Scientist: A lone histidine stands at one end of the site on our target, a response regulator transcription factor from Chloroflexota. The binder is a helical minibinder of 73 residues.

The target sequence is: MAKILIVDDDVHVTTLLKRFLSSEGYEVTAINQSSKAIQTANSIQPDLIILDLMMPQPDGFKVCRMLREDPNYTKTPILIITALDDSNSRANVFGANDYLTKPFNLDELVARISALLDA

The starting binder is: SEEEEEEDEDERELRRMIFQMLLGLLFVFKQTGDRSSFIKQSEEVKHEVGKFGDPELDPLFALLPRDLKKLKQ

How do they meet?

Colleague: Every structure and change in binding here is computed by a model, and none is measured. The binder's first helix lays Phe19, Leu22, Leu23, Leu26 and Phe27 across a largely nonpolar target surface that includes His12, Leu16, Phe20, Phe104 and Leu106. Binder Gln20 hydrogen-bonds to the target backbone, while binder Arg16 and Lys30 form salt bridges.

Scientist: What happens with R12K and L22Q in the first helix, plus L63F in the third?

Colleague: Predicted binding is much weaker. Binder Leu22 and Leu63 originally rest against target Leu16, with Leu63 also reaching target Arg19, while binder Arg12 has no steady partner. The new design cannot be placed reliably. A polar glutamine may suit that leucine surface poorly, but the edits are not tested separately.

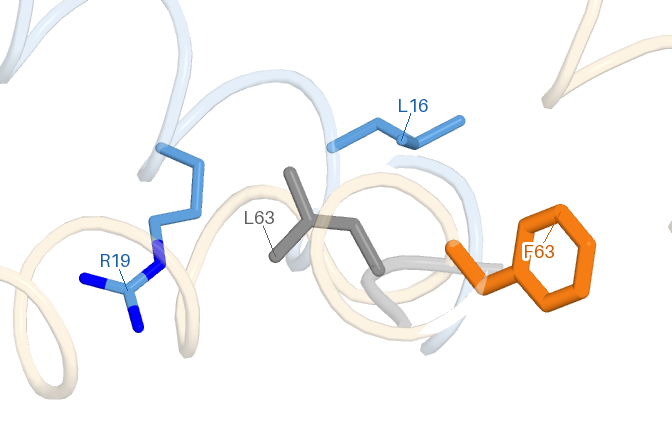
L63F is overlaid on the starting pose by target Leu16 and Arg19, with the old side chain gray, the new one orange and target residues blue. Dashes in these pictures mark polar contacts in a single prediction; the text follows the consensus of the predictions, so the two can differ.

Scientist: And F19I, in the first helix?

Colleague: That edit is computed to be favorable, and this design becomes the parent for further edits. Phenylalanine touches target Arg19 and Phe20; isoleucine keeps both and adds Leu16 and Leu106. Its compact, branched shape probably fits better among these side chains, although binder Arg16 loses its salt bridge to target Glu24.

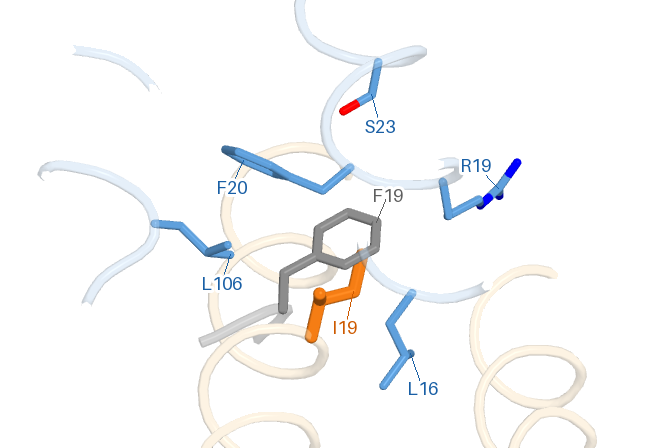
F19I is shown among target Leu16, Arg19, Phe20 and Leu106.

Scientist: How about F27W, with E56Y and P65N in the third helix?

Colleague: The calculation strongly disfavors them. In the parent, Phe27 lies on the target loop from Lys102 to Phe104, Glu56 pairs with target Arg19, and Pro65 meets target His12. No dependable pose emerges afterward, so crowding by tryptophan and loss of the charge pair are only possible causes.

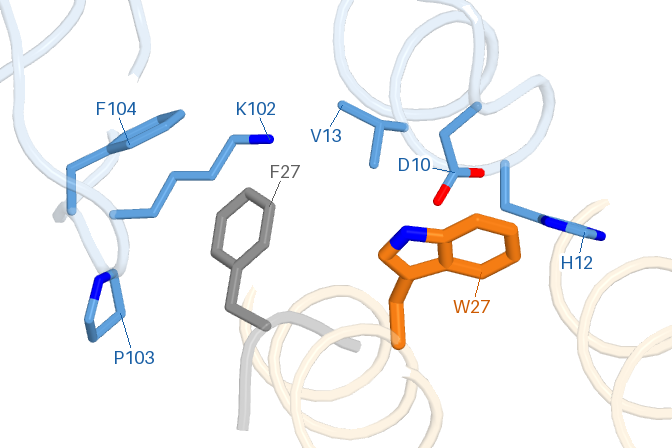
F27W is overlaid on the parent's pose near target Lys102, Pro103 and Phe104.

Scientist: What do R12M and K30R do in the first helix?

Colleague: They make predicted binding far weaker. Binder Arg12 only grazes target Ser23, and binder Lys30 forms a salt bridge with target Asp10. Arginine keeps that positive charge, yet the design's placement becomes uncertain. The old contacts do not explain so large a loss.

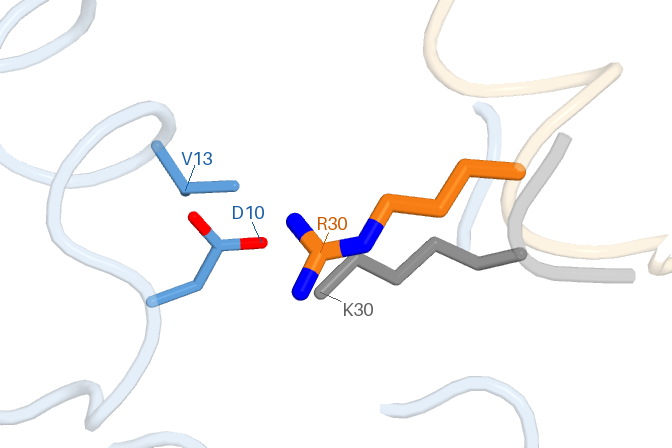
K30R is overlaid on the parent's pose beside target Asp10 and Val13.

Scientist: Suppose I19Y comes with L63H.

Colleague: The pair is computed to be very unfavorable. Tyrosine retains target Arg19 and Phe20 but gives up Leu16 and Leu106, resembling the original phenylalanine. Histidine loses the leucine's packing against target Thr15 and Leu16, and the binder shifts. This fits a preference for an aliphatic residue at binder position 19, though either edit could be responsible.

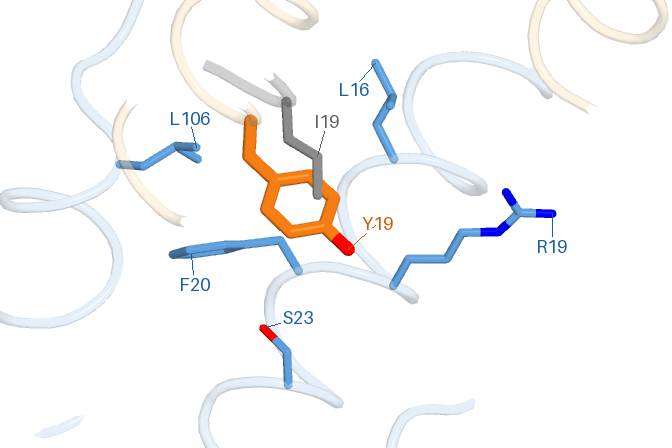
I19Y appears with target Leu16, Arg19, Phe20 and Leu106.

Scientist: What about R15Y, Q20Y and F27V, all in the first helix?

Colleague: Predicted binding is much weaker than the parent's. Binder Arg15 sits near the like-charged target Arg19, Gln20 hydrogen-bonds to the backbone of target Phe104 and Leu106, and Phe27 covers the adjoining target loop. The design has no trustworthy pose. Any relief of repulsion may be outweighed by disrupted backbone bonds and valine's shorter reach.

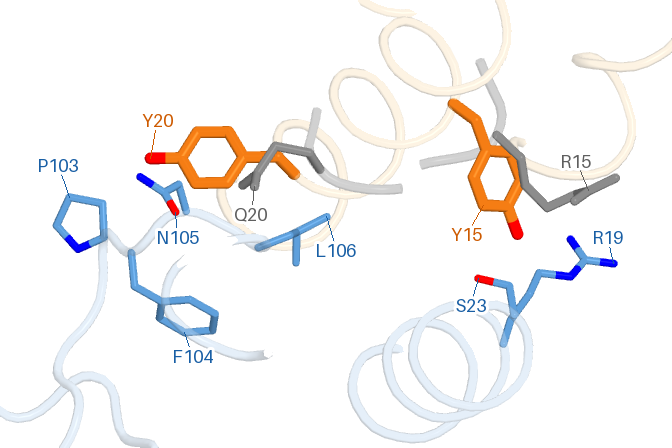
Q20Y and R15Y are drawn with target Arg19, Ser23, Phe104 and Leu106.

Scientist: And L26I alone, in the same helix?

Colleague: Predicted binding is essentially unchanged, so the parent stays. Leucine packs against target His12, whereas isoleucine lightly brushes Asp10, His12, Val13 and Leu16. The position seems to accept either of these equally sized nonpolar side chains.

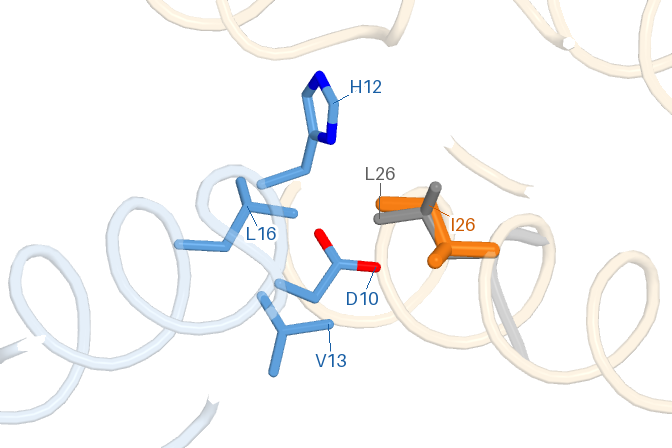
L26I is shown near target Asp10, His12, Val13 and Leu16.

Scientist: How do L60F and L68M fare in the third helix?

Colleague: They are favored by the calculation, and both carry forward. Binder Leu60 touches target Arg19, but phenylalanine lies against His12 and Leu16 instead, where a ring can cover both an imidazole and a nonpolar side chain. Binder Leu63 and Pro65 lose their packing. Position 68 has no steady target contact either way, so Phe60 is the more visible explanation, but its effect is not isolated.

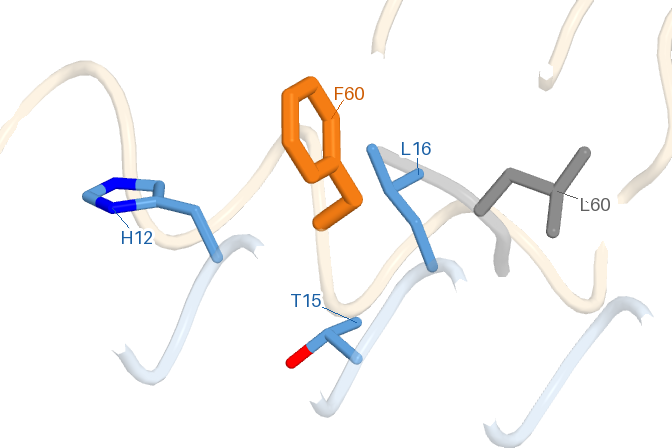
L60F is shown by target His12, Thr15 and Leu16, with the old binder overlaid on the new pose.

Scientist: What does Q20K do by itself?

Colleague: It is computed to be highly unfavorable. The parent's glutamine nestles against target Asn105 and Leu106 and hydrogen-bonds to the Leu106 backbone. With lysine, the model finds no convincing arrangement. An amide can both donate and accept hydrogen bonds, whereas lysine only donates and brings a charge that may be hard to bury.

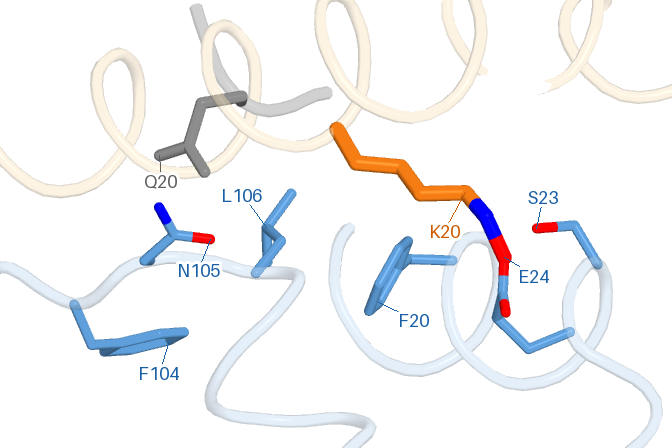
Q20K appears with target Phe104, Asn105 and Leu106.

Scientist: And R16S, L22H and F60V together?

Colleague: That design is strongly disfavored by the calculation. The parent's Arg16 lies along target Phe20 and Leu106 and pairs with Asp107. Binder Leu22 and Phe60 both cover target Leu16, and Phe60 also meets target His12. The new contacts are uncertain, but smaller or more polar side chains would plausibly cover this surface less well.

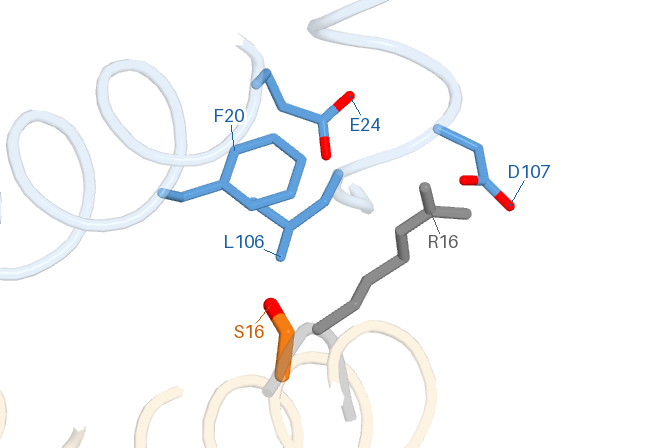
R16S is overlaid on the parent's pose near target Phe20, Glu24, Leu106 and Asp107.

Scientist: What comes of R12D with Q20I?

Colleague: Far weaker predicted binding. In this parent, Arg12 forms a salt bridge with target Glu24, which the negative aspartate cannot replace. Isoleucine still touches target Leu106 but loses Asn105 and the backbone hydrogen bond. Binder Ile19 also loses target Leu106. Each edit removes a polar interaction, so both may contribute.

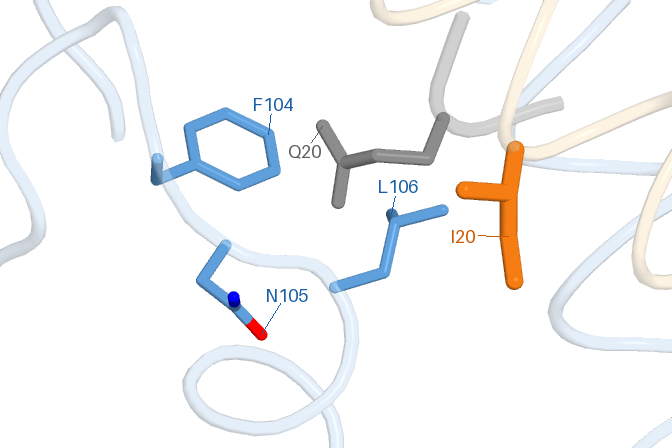
Q20I is drawn beside target Phe104, Asn105 and Leu106.

Scientist: Take Q20L, F38T and L57W, one in each helix.

Colleague: The combination is computed to be very unfavorable. In the parent, Gln20 bonds to the target backbone, Phe38 touches target His12, and Leu57 rests on target Arg19. The edited binder has no reliable placement. Leucine's side chain cannot hydrogen-bond, but shrinking position 38 or enlarging position 57 could also matter.

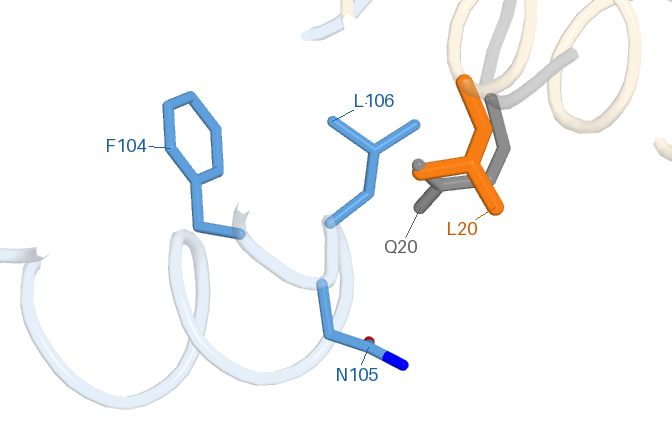
Q20L is shown with target Phe104, Asn105 and Leu106.

Scientist: And Q20H alone?

Colleague: Predicted binding is weaker, though the drop is smaller than with lysine. Histidine keeps target Asn105 but loses both the packing and the backbone hydrogen bond at Leu106. Polarity alone seems insufficient; the rigid ring probably cannot put its nitrogens where glutamine puts its amide.

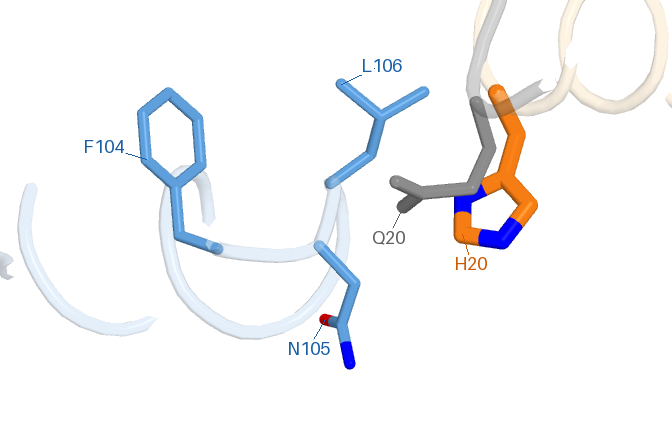
Q20H appears beside target Phe104, Asn105 and Leu106.

Scientist: What about R15D, L57Y and F60L?

Colleague: The calculation disfavors them heavily. Binder Arg15 lies against target Ser23 and Arg19 despite the like charge, Leu57 also touches that arginine, and Phe60 covers target His12 and Leu16. Aspartate might be expected to attract the arginine, but no clear pose supports that. Losing the ring at position 60 is one possible cost among several.

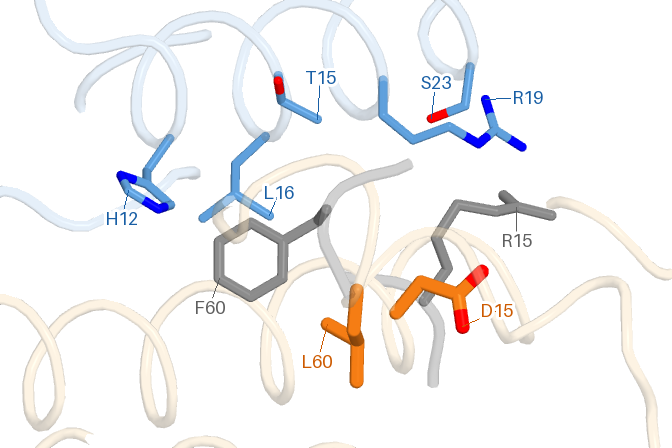
F60L and R15D are overlaid on the parent's pose with target His12, Leu16, Arg19 and Ser23.

Scientist: How does the loop edit D8T fare with L26I and E56G?

Colleague: Predicted binding is stronger, and all three enter the parent. Binder position 8 has no steady target contact before or after, and Ile26 meets target His12 and Val13 just as leucine does. Glycine gives up the glutamate's salt bridge and only skims target Arg19. These contacts do not explain the gain, and L26I alone is neutral in an earlier parent.

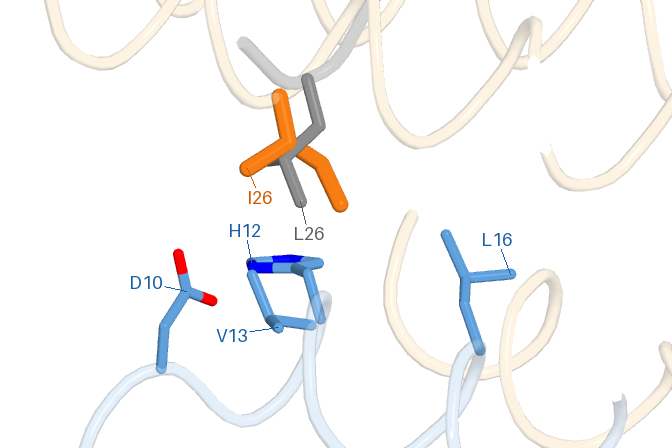
L26I is drawn among target Asp10, His12, Val13 and Leu16.

Scientist: What does G56Y do?

Colleague: It is computed to be strongly unfavorable. Tyrosine, like glycine, hardly reaches target Arg19. Elsewhere, binder Arg15, Ile26 and Phe38 lose target Ser23, Val13 and His12, respectively, while binder Leu71 gains His12. The bulky ring may alter how the helices settle without adding useful packing of its own.

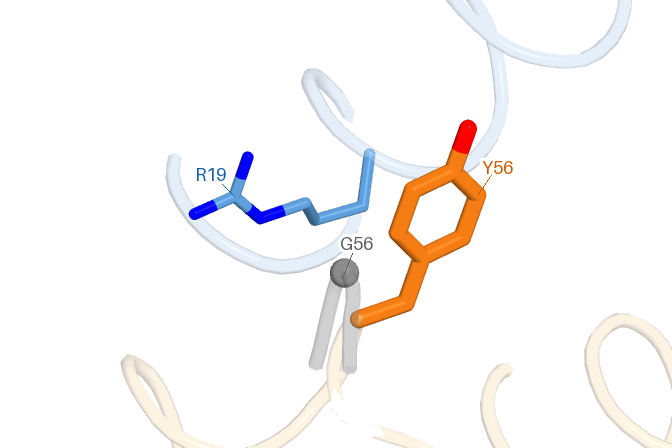
G56Y is shown beside target Arg19.

Scientist: And L22M, in the first helix?

Colleague: Predicted binding is much weaker. Both side chains touch target Leu16, but binder Ile26 loses target Val13, and target His12 loses its packing with binder Phe38 and its hydrogen bond to binder Asp67. New contacts, including binder Leu23 with target Val13, apparently do not compensate. The longer, flexible methionine may disturb neighboring packing.

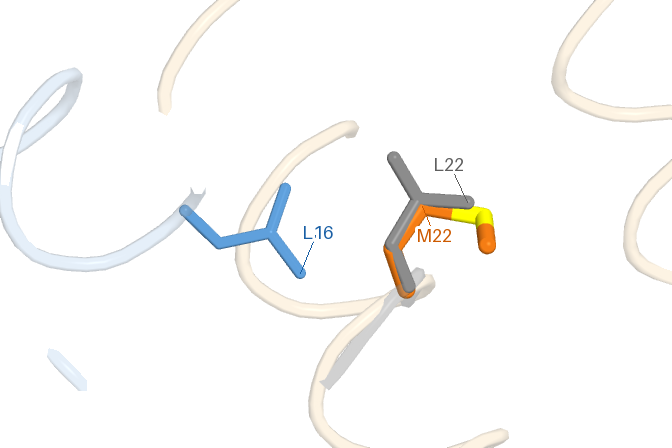
L22M is shown beside target Leu16.

Scientist: Which design comes out best overall?

Colleague: The one carrying D8T, F19I, L26I, E56G, L60F and L68M. Its predicted binding is far stronger than the starting design's, and its interface is modelled with confidence.

Its sequence is: SEEEEEETEDERELRRMIIQMLLGLIFVFKQTGDRSSFIKQSEEVKHEVGKFGDPGLDPFFALLPRDMKKLKQ

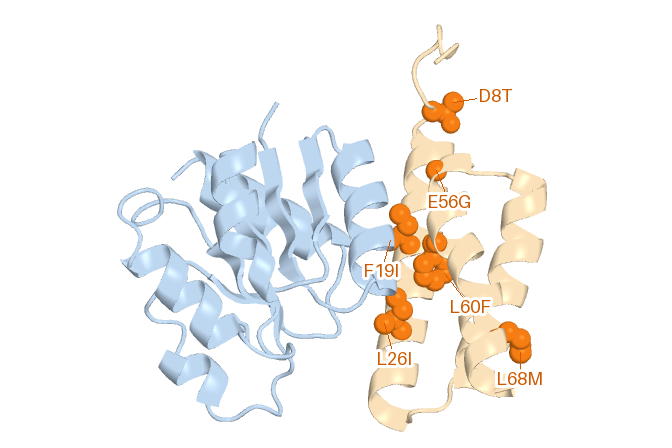
The whole final complex shows the target in pale blue, the binder in pale orange and side chains that differ from the start as orange spheres.

Scientist: So what does this target want from a binder?

Colleague: The predictions favor closely fitted nonpolar side chains over target Leu16, Phe20 and Leu106, supplied by binder Ile19, Leu22 and Leu23. Beside them, they favor Gln20, whose amide bonds to the target backbone. Single edits give the clearest support for binder positions 19, 20 and 22.

Around target His12, the favored design places aromatic Phe38 and Phe60, a hydrogen-bonding Asp67 and Ile26, where leucine seems to serve too. Binder Phe27 covers the target loop, and binder Arg12, Lys30 and Asp54 pair with target Glu24, Asp10 and Arg19, respectively. Most of these roles rest on modelled contacts or combined edits, so they are less certain.

The predictions argue against replacing binder Gln20, or putting an aromatic ring at 19, methionine at 22 or tyrosine at 56. At the center of this site, they favor the right shape as well as a nonpolar side chain.